# Side-chain swaps in a minibinder against a bacterial DUF1684 protein

The target is a bacterial DUF1684 domain-containing protein, possibly just one domain of it: MDVATLRREKDELFGHSHDSPLTHEQRHAFIGLRYFPEDPAYRFEVALDPEPTQIVEAVETSDGSTSELVRAGRLRFRVGDRDTELLAYEQGHSLFIPFRDRSSGNETYGAGRYVEAEPLGSGRYLLDFNRAYNPYCAYNENWSCPLPPRENWLEVEIRAGEQTFPHDA

The starting design was an 82-residue minibinder: QDLDAADKVKKAVEEEKKKYKKSENIEVEIEYEDDSKKIYLKVKASKLHGPVSLRFDSDDLEEIKELAEDAISFLFHMIRIR

The two are predicted to dock like this:
Amino acid sequence: MDVATLRREKDELFGHSHDSPLTHEQRHAFIGLRYFPEDPAYRFEVALDPEPTQIVEAVETSDGSTSELVRAGRLRFRVGDRDTELLAYEQGHSLFIPFRDRSSGNETYGAGRYVEAEPLGSGRYLLDFNRAYNPYCAYNENWSCPLPPRENWLEVEIRAGEQTFPHDA
Amino acid sequence: QDLDAADKVKKAVEEEKKKYKKSENIEVEIEYEDDSKKIYLKVKASKLHGPVSLRFDSDDLEEIKELAEDAISFLFHMIRIR
Repeated sequence: MDVATLRREKDELFGHSHDSPLTHEQRHAFIGLRYFPEDPAYRFEVALDPEPTQIVEAVETSDGSTSELVRAGRLRFRVGDRDTELLAYEQGHSLFIPFRDRSSGNETYGAGRYVEAEPLGSGRYLLDFNRAYNPYCAYNENWSCPLPPRENWLEVEIRAGEQTFPHDA
Repeated sequence: QDLDAADKVKKAVEEEKKKYKKSENIEVEIEYEDDSKKIYLKVKASKLHGPVSLRFDSDDLEEIKELAEDAISFLFHMIRIR
């Protein structure tokens, strides 16, 4: 599914479906999720540098608890002139990547965002930050979600994907 | 009695899961906090956007069941629109 279609279907679900993760009040005020314009500069084809041993990591969650994630390895890419690395976790056929960047707390959710890397085969993945999205705890406190580990606090801005959800009307 | 409430929530979740193909891809654990009367659902699916949990801070069983059913429905919708 392309980014434009994904965004339209997500807006329909969030704004109109009874099972929306938004509160009743949020749905009434809903005019669509906010995103950076799609930018090919934030789409990467990357090789997974695999974790040599199986590591199950207790990752802190937004409510102060922990969740167990299995390390898959590291993804390396360049943002502008900056060499950048993210720790990725196993999630079915895809990789799960919680991250913070220099936009966090400004244009994007302060606790960080998620992105999944999709397999291209031969240990390579499509890492497209235009598909980055807010953890569900960004919408309301009933959700408890994994927080990005310190290793995934990027020193660059990732100006792609979902922006901060407005809580107040 | 509070264990009965947790069982009722679990049954509602399992019934909601049956509406979807590959419902076995969603695992639900229920944790009950006796002191706070909170029910935690820990939901894990092979295609979810990371493992997530829900807290229900309510003593209204019908409200908790509805929230749990909606959460399961939402998670399956998100899997389909990836």

The binder's second helix lay across target K10, L13, D19, Y136 and W143. Its third strand paired with the target loop at N142 and S144, and the binder loop preceding that strand reached target L69, Q91 and E116.

All structures and changes in binding described here were computed, not measured. Each candidate was built from and compared with the reference, the best design up to that point.

## 1. R55N/F74L

Binder R55, on the third strand, made a salt bridge with target D63 and a backbone hydrogen bond with N142. Binder F74, on the second helix, touched target L13, F14, D19, P21, Y136 and W143. The double swap was predicted to reduce affinity sharply. No reliable bound arrangement emerged, and the effects of removing a charge and a ring could not be separated.

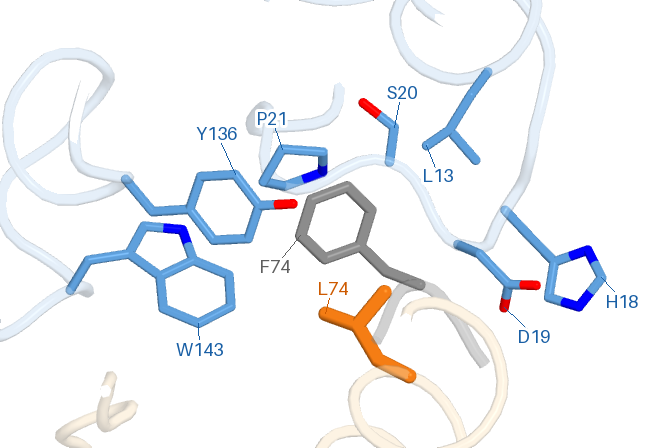
F74L beside target L13, D19, P21, Y136 and W143, with the old side chain gray, the new one orange and target residues blue. Only one of the repeated predictions is pictured each time, with dashes for its possible hydrogen bonds; only those that persist from model to model count as bonds in the text.

## 2. L75F

Binder L75, on the second helix, rested against target Y136 and W143. The L75F variant was modelled as a much weaker binder. Its placement was uncertain, so no contacts explained why a ring fared poorly in this design.

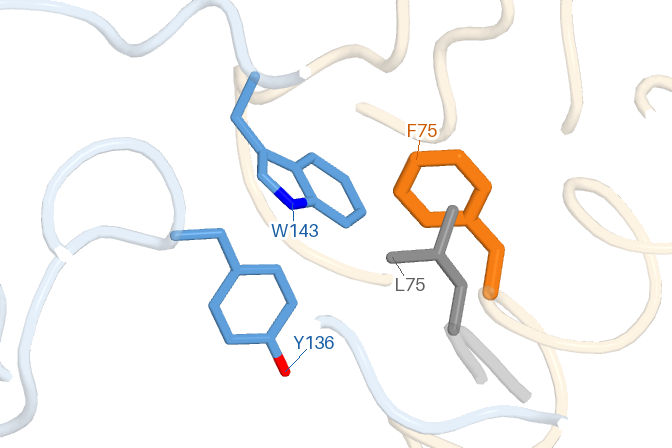
L75F with target Y136 and W143.

## 3. F74L

This candidate changed only binder F74, whose ring lay among the target's aliphatic and aromatic side chains. With F74L in place, predicted binding was far worse. The complex could not be modelled reliably; leucine probably lacked the broad, flat surface needed to span this hollow.

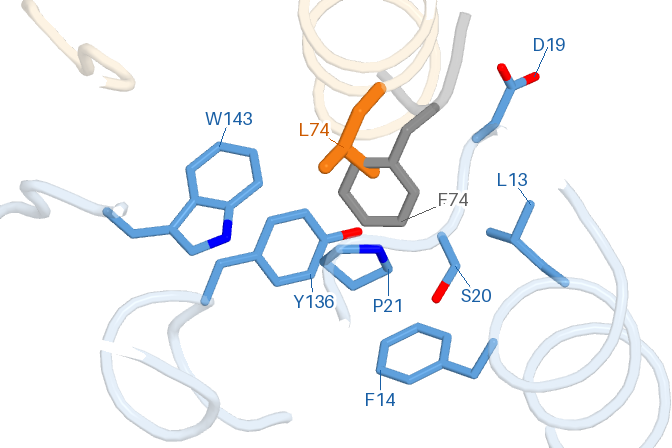
F74L among target L13, F14, D19, P21, Y136 and W143.

## 4. S73P

Binder S73, on the second helix, hydrogen-bonded to target D19. With S73P, the target was predicted to be engaged far less well than by the reference. No dependable complex formed in the model. Proline has neither a hydroxyl nor a backbone NH, so it probably both lost the bond and disturbed the helix.

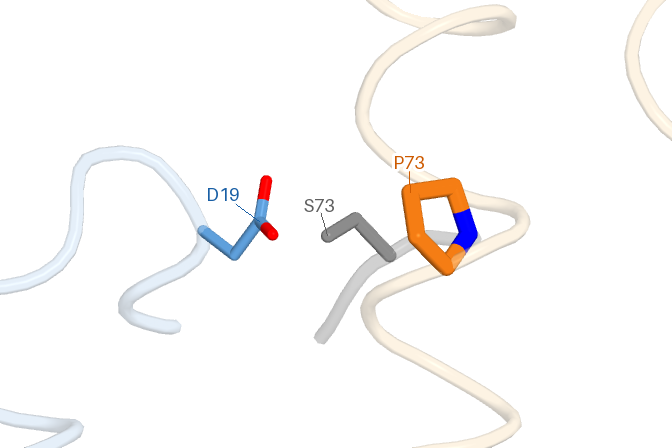
S73P with target D19.

## 5. I81T

Binder I81, at the end of the second helix, touched target M1, E9 and K10. I81T yielded a much looser binder in the prediction, with no clear position on the target. Glutamate and lysine have nonpolar stems, which the smaller, polar threonine probably covered poorly.

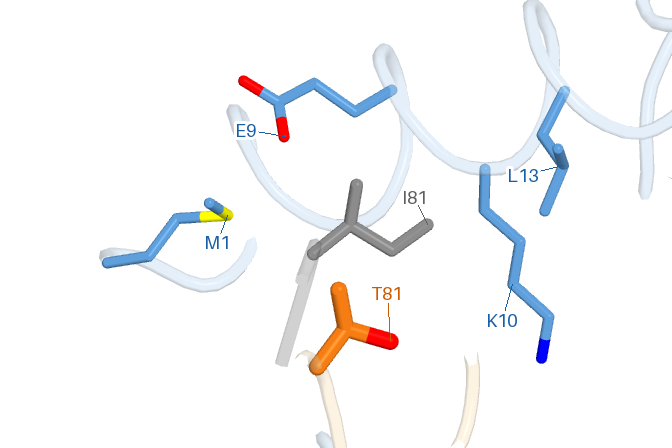
I81T with target M1, E9, K10 and L13.

## 6. S53T

Binder S53, on the third strand, shared a backbone hydrogen bond with target S144. The S53T substitution greatly enhanced predicted affinity and became the reference. T53 kept the same bond, so the contacts did not explain the gain. Threonine's branched side chain favors strands and may have steadied the pairing.

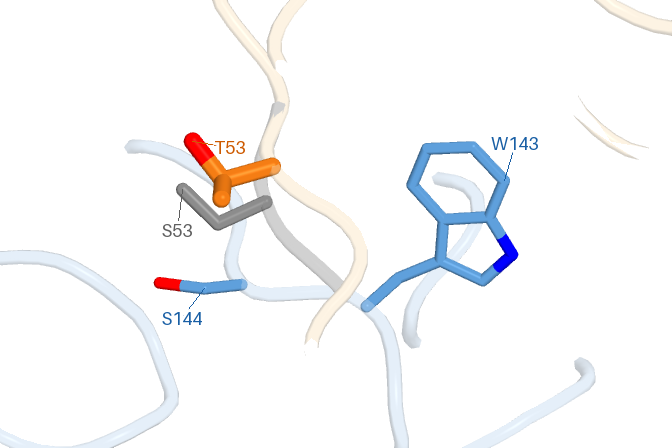
S53T with target W143 and S144.

## 7. P51A/L75N

Binder P51, in the loop before the third strand, touched target L69, F96 and P146, while binder L75 now touched only target W143. This variant was predicted to be much the weaker binder, and it could not be placed with confidence. Both swaps removed nonpolar surface facing hydrophobic partners, so either could have been responsible.

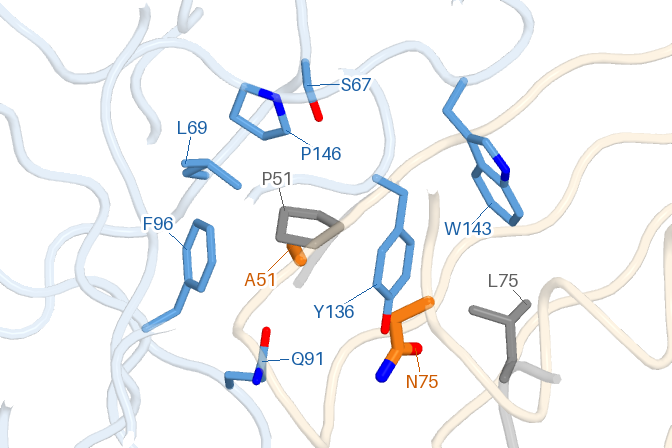
P51A/L75N laid onto the earlier design's pose, with target L69, F96, Y136, W143 and P146.

## 8. F56I/M78L

Binder F56, just past the third strand, only grazed target N142. Binder M78, on the second helix, lay against target K10, L13 and Y136. With both swaps, the computed binding was far worse. I56 made no lasting target contact, and L78 lost target K10, although binder A71 picked up target W143. Leucine's shorter reach may have mattered, but neither swap was tested alone.

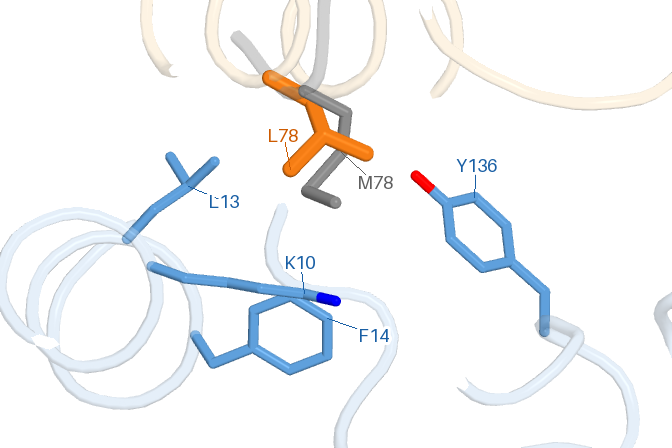
M78L with target K10, L13, F14 and Y136.

## 9. F74Y/R82F

Binder F74 occupied its hollow beside target Y136 and W143, and R82, the binder's last residue, formed a salt bridge with target E116. With F74Y/R82F, predicted engagement fell far below that of the reference. No trustworthy complex emerged. A hydroxyl crowding the hollow, the missing positive charge, or both could have accounted for this.

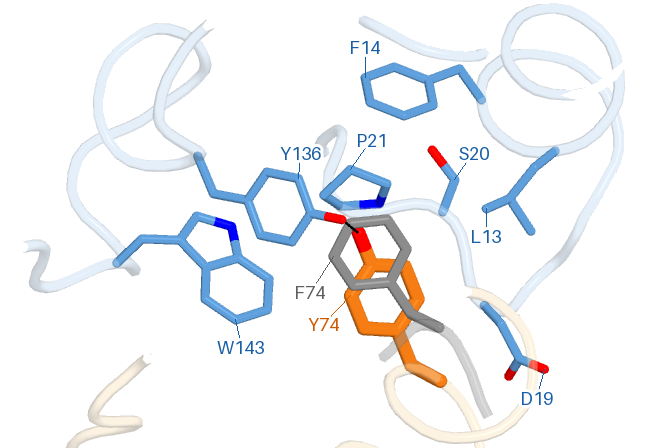
F74Y among target L13, F14, D19, P21, Y136 and W143.

## 10. G50P

Binder G50, in the loop before the third strand, made backbone hydrogen bonds to target Q91 and E116. G50P yielded a tighter predicted binder and was carried forward with T53. In place of those bonds, the proline ring pressed against target Q91, F96, Y114 and E116. It probably added nonpolar contact while stiffening a flexible loop.

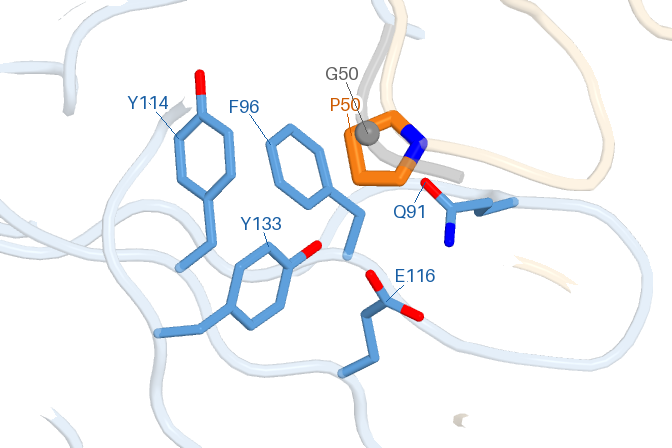
G50P with target Q91, F96, Y114 and E116.

## 11. K17L/L75F

Binder K17, on the first helix, had no persistent target contact, and binder L75 touched target W143. The pair enhanced predicted affinity, and both swaps joined the reference. L17 stayed clear of the target, while F75 reached target Y136 as well as W143. Elsewhere, binder K47 gained target G92 and binder P51 gained target S67; the binder lost its contacts from P50 to E116 and from V52 to C145, along with R55's salt bridge.

Aromatic packing may have helped, but L75F alone had fared badly in candidate 2. Its value apparently depended on T53, P50 or L17, and neither new swap could take sole credit.

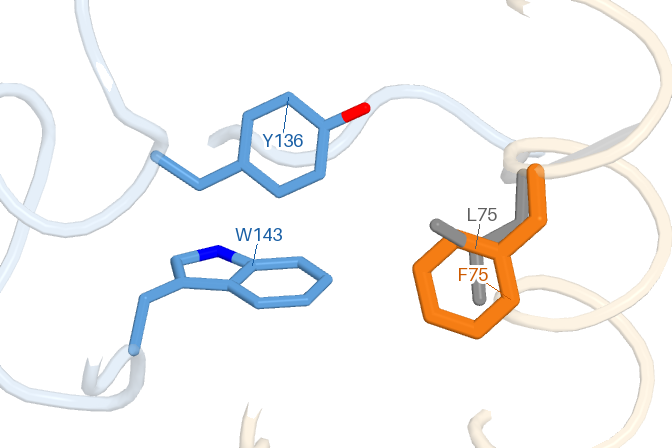
L75F with target Y136 and W143.

## 12. H49F

Binder H49, in the loop before the third strand, now touched and hydrogen-bonded to target Y136. The H49F variant was computed to be a far weaker binder. F49 kept the touch but not the bond; binder F74 gained target F14, and binder I81 lost target M1. Histidine's ring nitrogens probably supplied a polar interaction that phenylalanine could not replace.

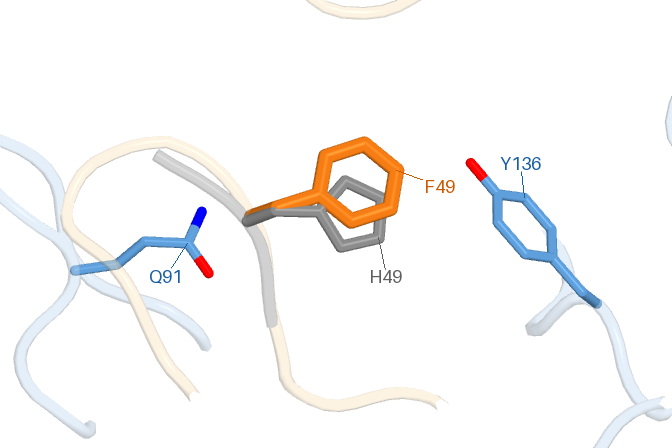
H49F with target Q91 and Y136.

## 13. R82W

Binder R82 lay against target E116 and Y133, forming a salt bridge with the first and a hydrogen bond with the second. With R82W in place, the binder was expected to hold the target far less well. Its bound position was unresolved. As with phenylalanine in candidate 9, an uncharged ring was probably a poor partner for the glutamate.

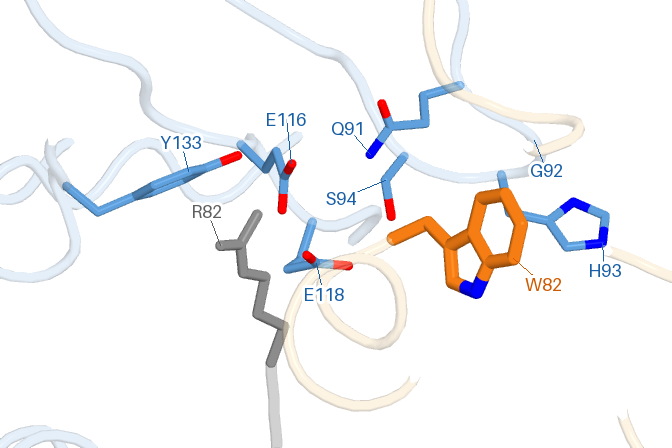
R82W laid onto the earlier design's pose, with target E116, E118 and Y133.

## 14. F74V/H77G

Binder F74 touched target L13, D19, P21, Y136 and W143, and binder H77, a helical turn later, touched target L13. With F74V/H77G, the target was engaged far worse in the model. V74 touched target D19, S20, P21 and W143 but missed L13 and Y136, and G77 only brushed L13 and D19. Binder D70 lost target H18 and D19, and binder F75 lost target Y136, although R55's salt bridge returned. Together, the smaller residues probably left this helix face underfilled.

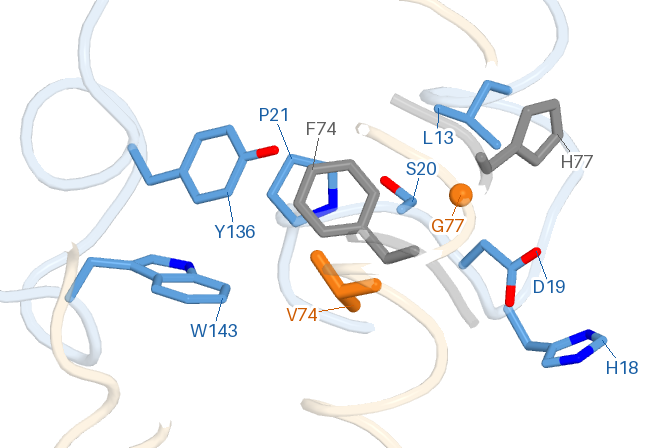
F74V/H77G with target L13, D19, S20, P21, Y136 and W143.

## 15. P51F

Binder P51 sat against target S67, L69 and P146. P51F produced a much looser binder by prediction, without a credible bound arrangement. Phenylalanine may have been too bulky here, and, like alanine in candidate 7, it gave up proline's restraint on the loop.

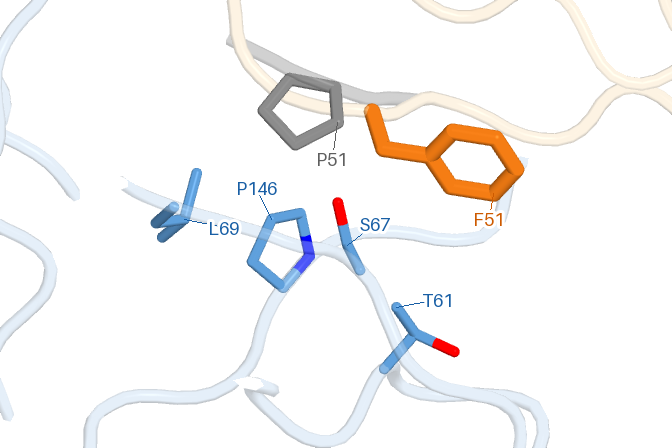
P51F with target T61, S67, L69 and P146.

## 16. L54M

Binder L54, on the third strand, touched target N142 and W143. L54M reduced predicted affinity greatly. M54 kept only W143. Binder P50 and P51 gained contacts with target Q91, Y114 and F96, but the binder lost those from K47 to G92, P51 to S67 and F75 to Y136. Branched leucine probably seated the strand better than flexible methionine did.

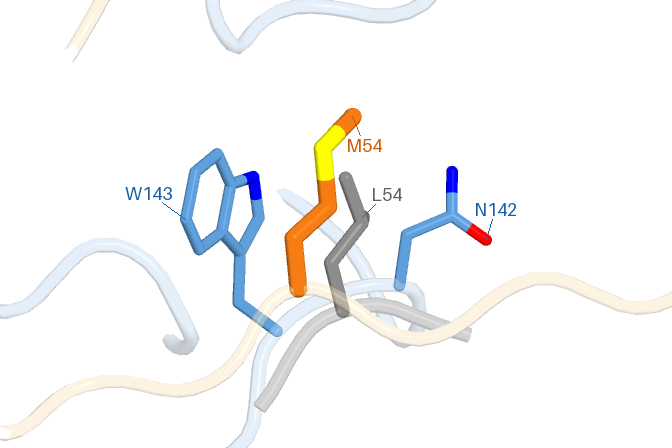
L54M with target N142 and W143.

## The final design

The best design was candidate 11, carrying K17L/G50P/S53T/L75F: QDLDAADKVKKAVEEELKKYKKSENIEVEIEYEDDSKKIYLKVKASKLHPPVTLRFDSDDLEEIKELAEDAISFFFHMIRIR

It was predicted to bind far better than the starting design, with a confidently modelled interface.

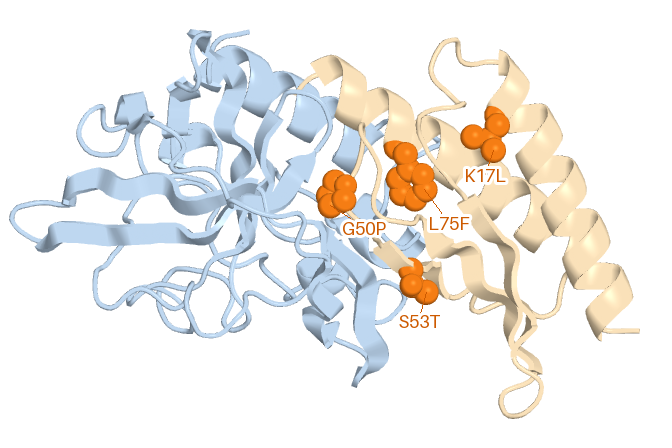
The final complex, with the target pale blue, the binder pale orange and side chains that differ from the start as orange spheres.

## What this target wants

The predictions favor a binder helix with a well-filled nonpolar face: phenylalanine at 74 among target L13, P21, Y136 and W143, and isoleucine at 81 against the target's first helix. Binder H77 and M78 cover target L13, though they were changed only in pairs with other residues. Phenylalanine at 75 was favored only alongside L17, P50 and T53.

They also favor a strand paired with the target's N142–S144 loop, with threonine at binder position 53 and leucine at 54, preceded by prolines at 50 and 51. Three polar binder residues appear worth keeping: H49 for target Y136, S73 for target D19, and R82 for target E116 and Y133.

The predictions argue against shrinking the nonpolar side chains at binder positions 74 and 81, putting proline in the helix at 73, adding bulk at 51, or trading the polar groups at 49 and 82 for hydrophobic rings.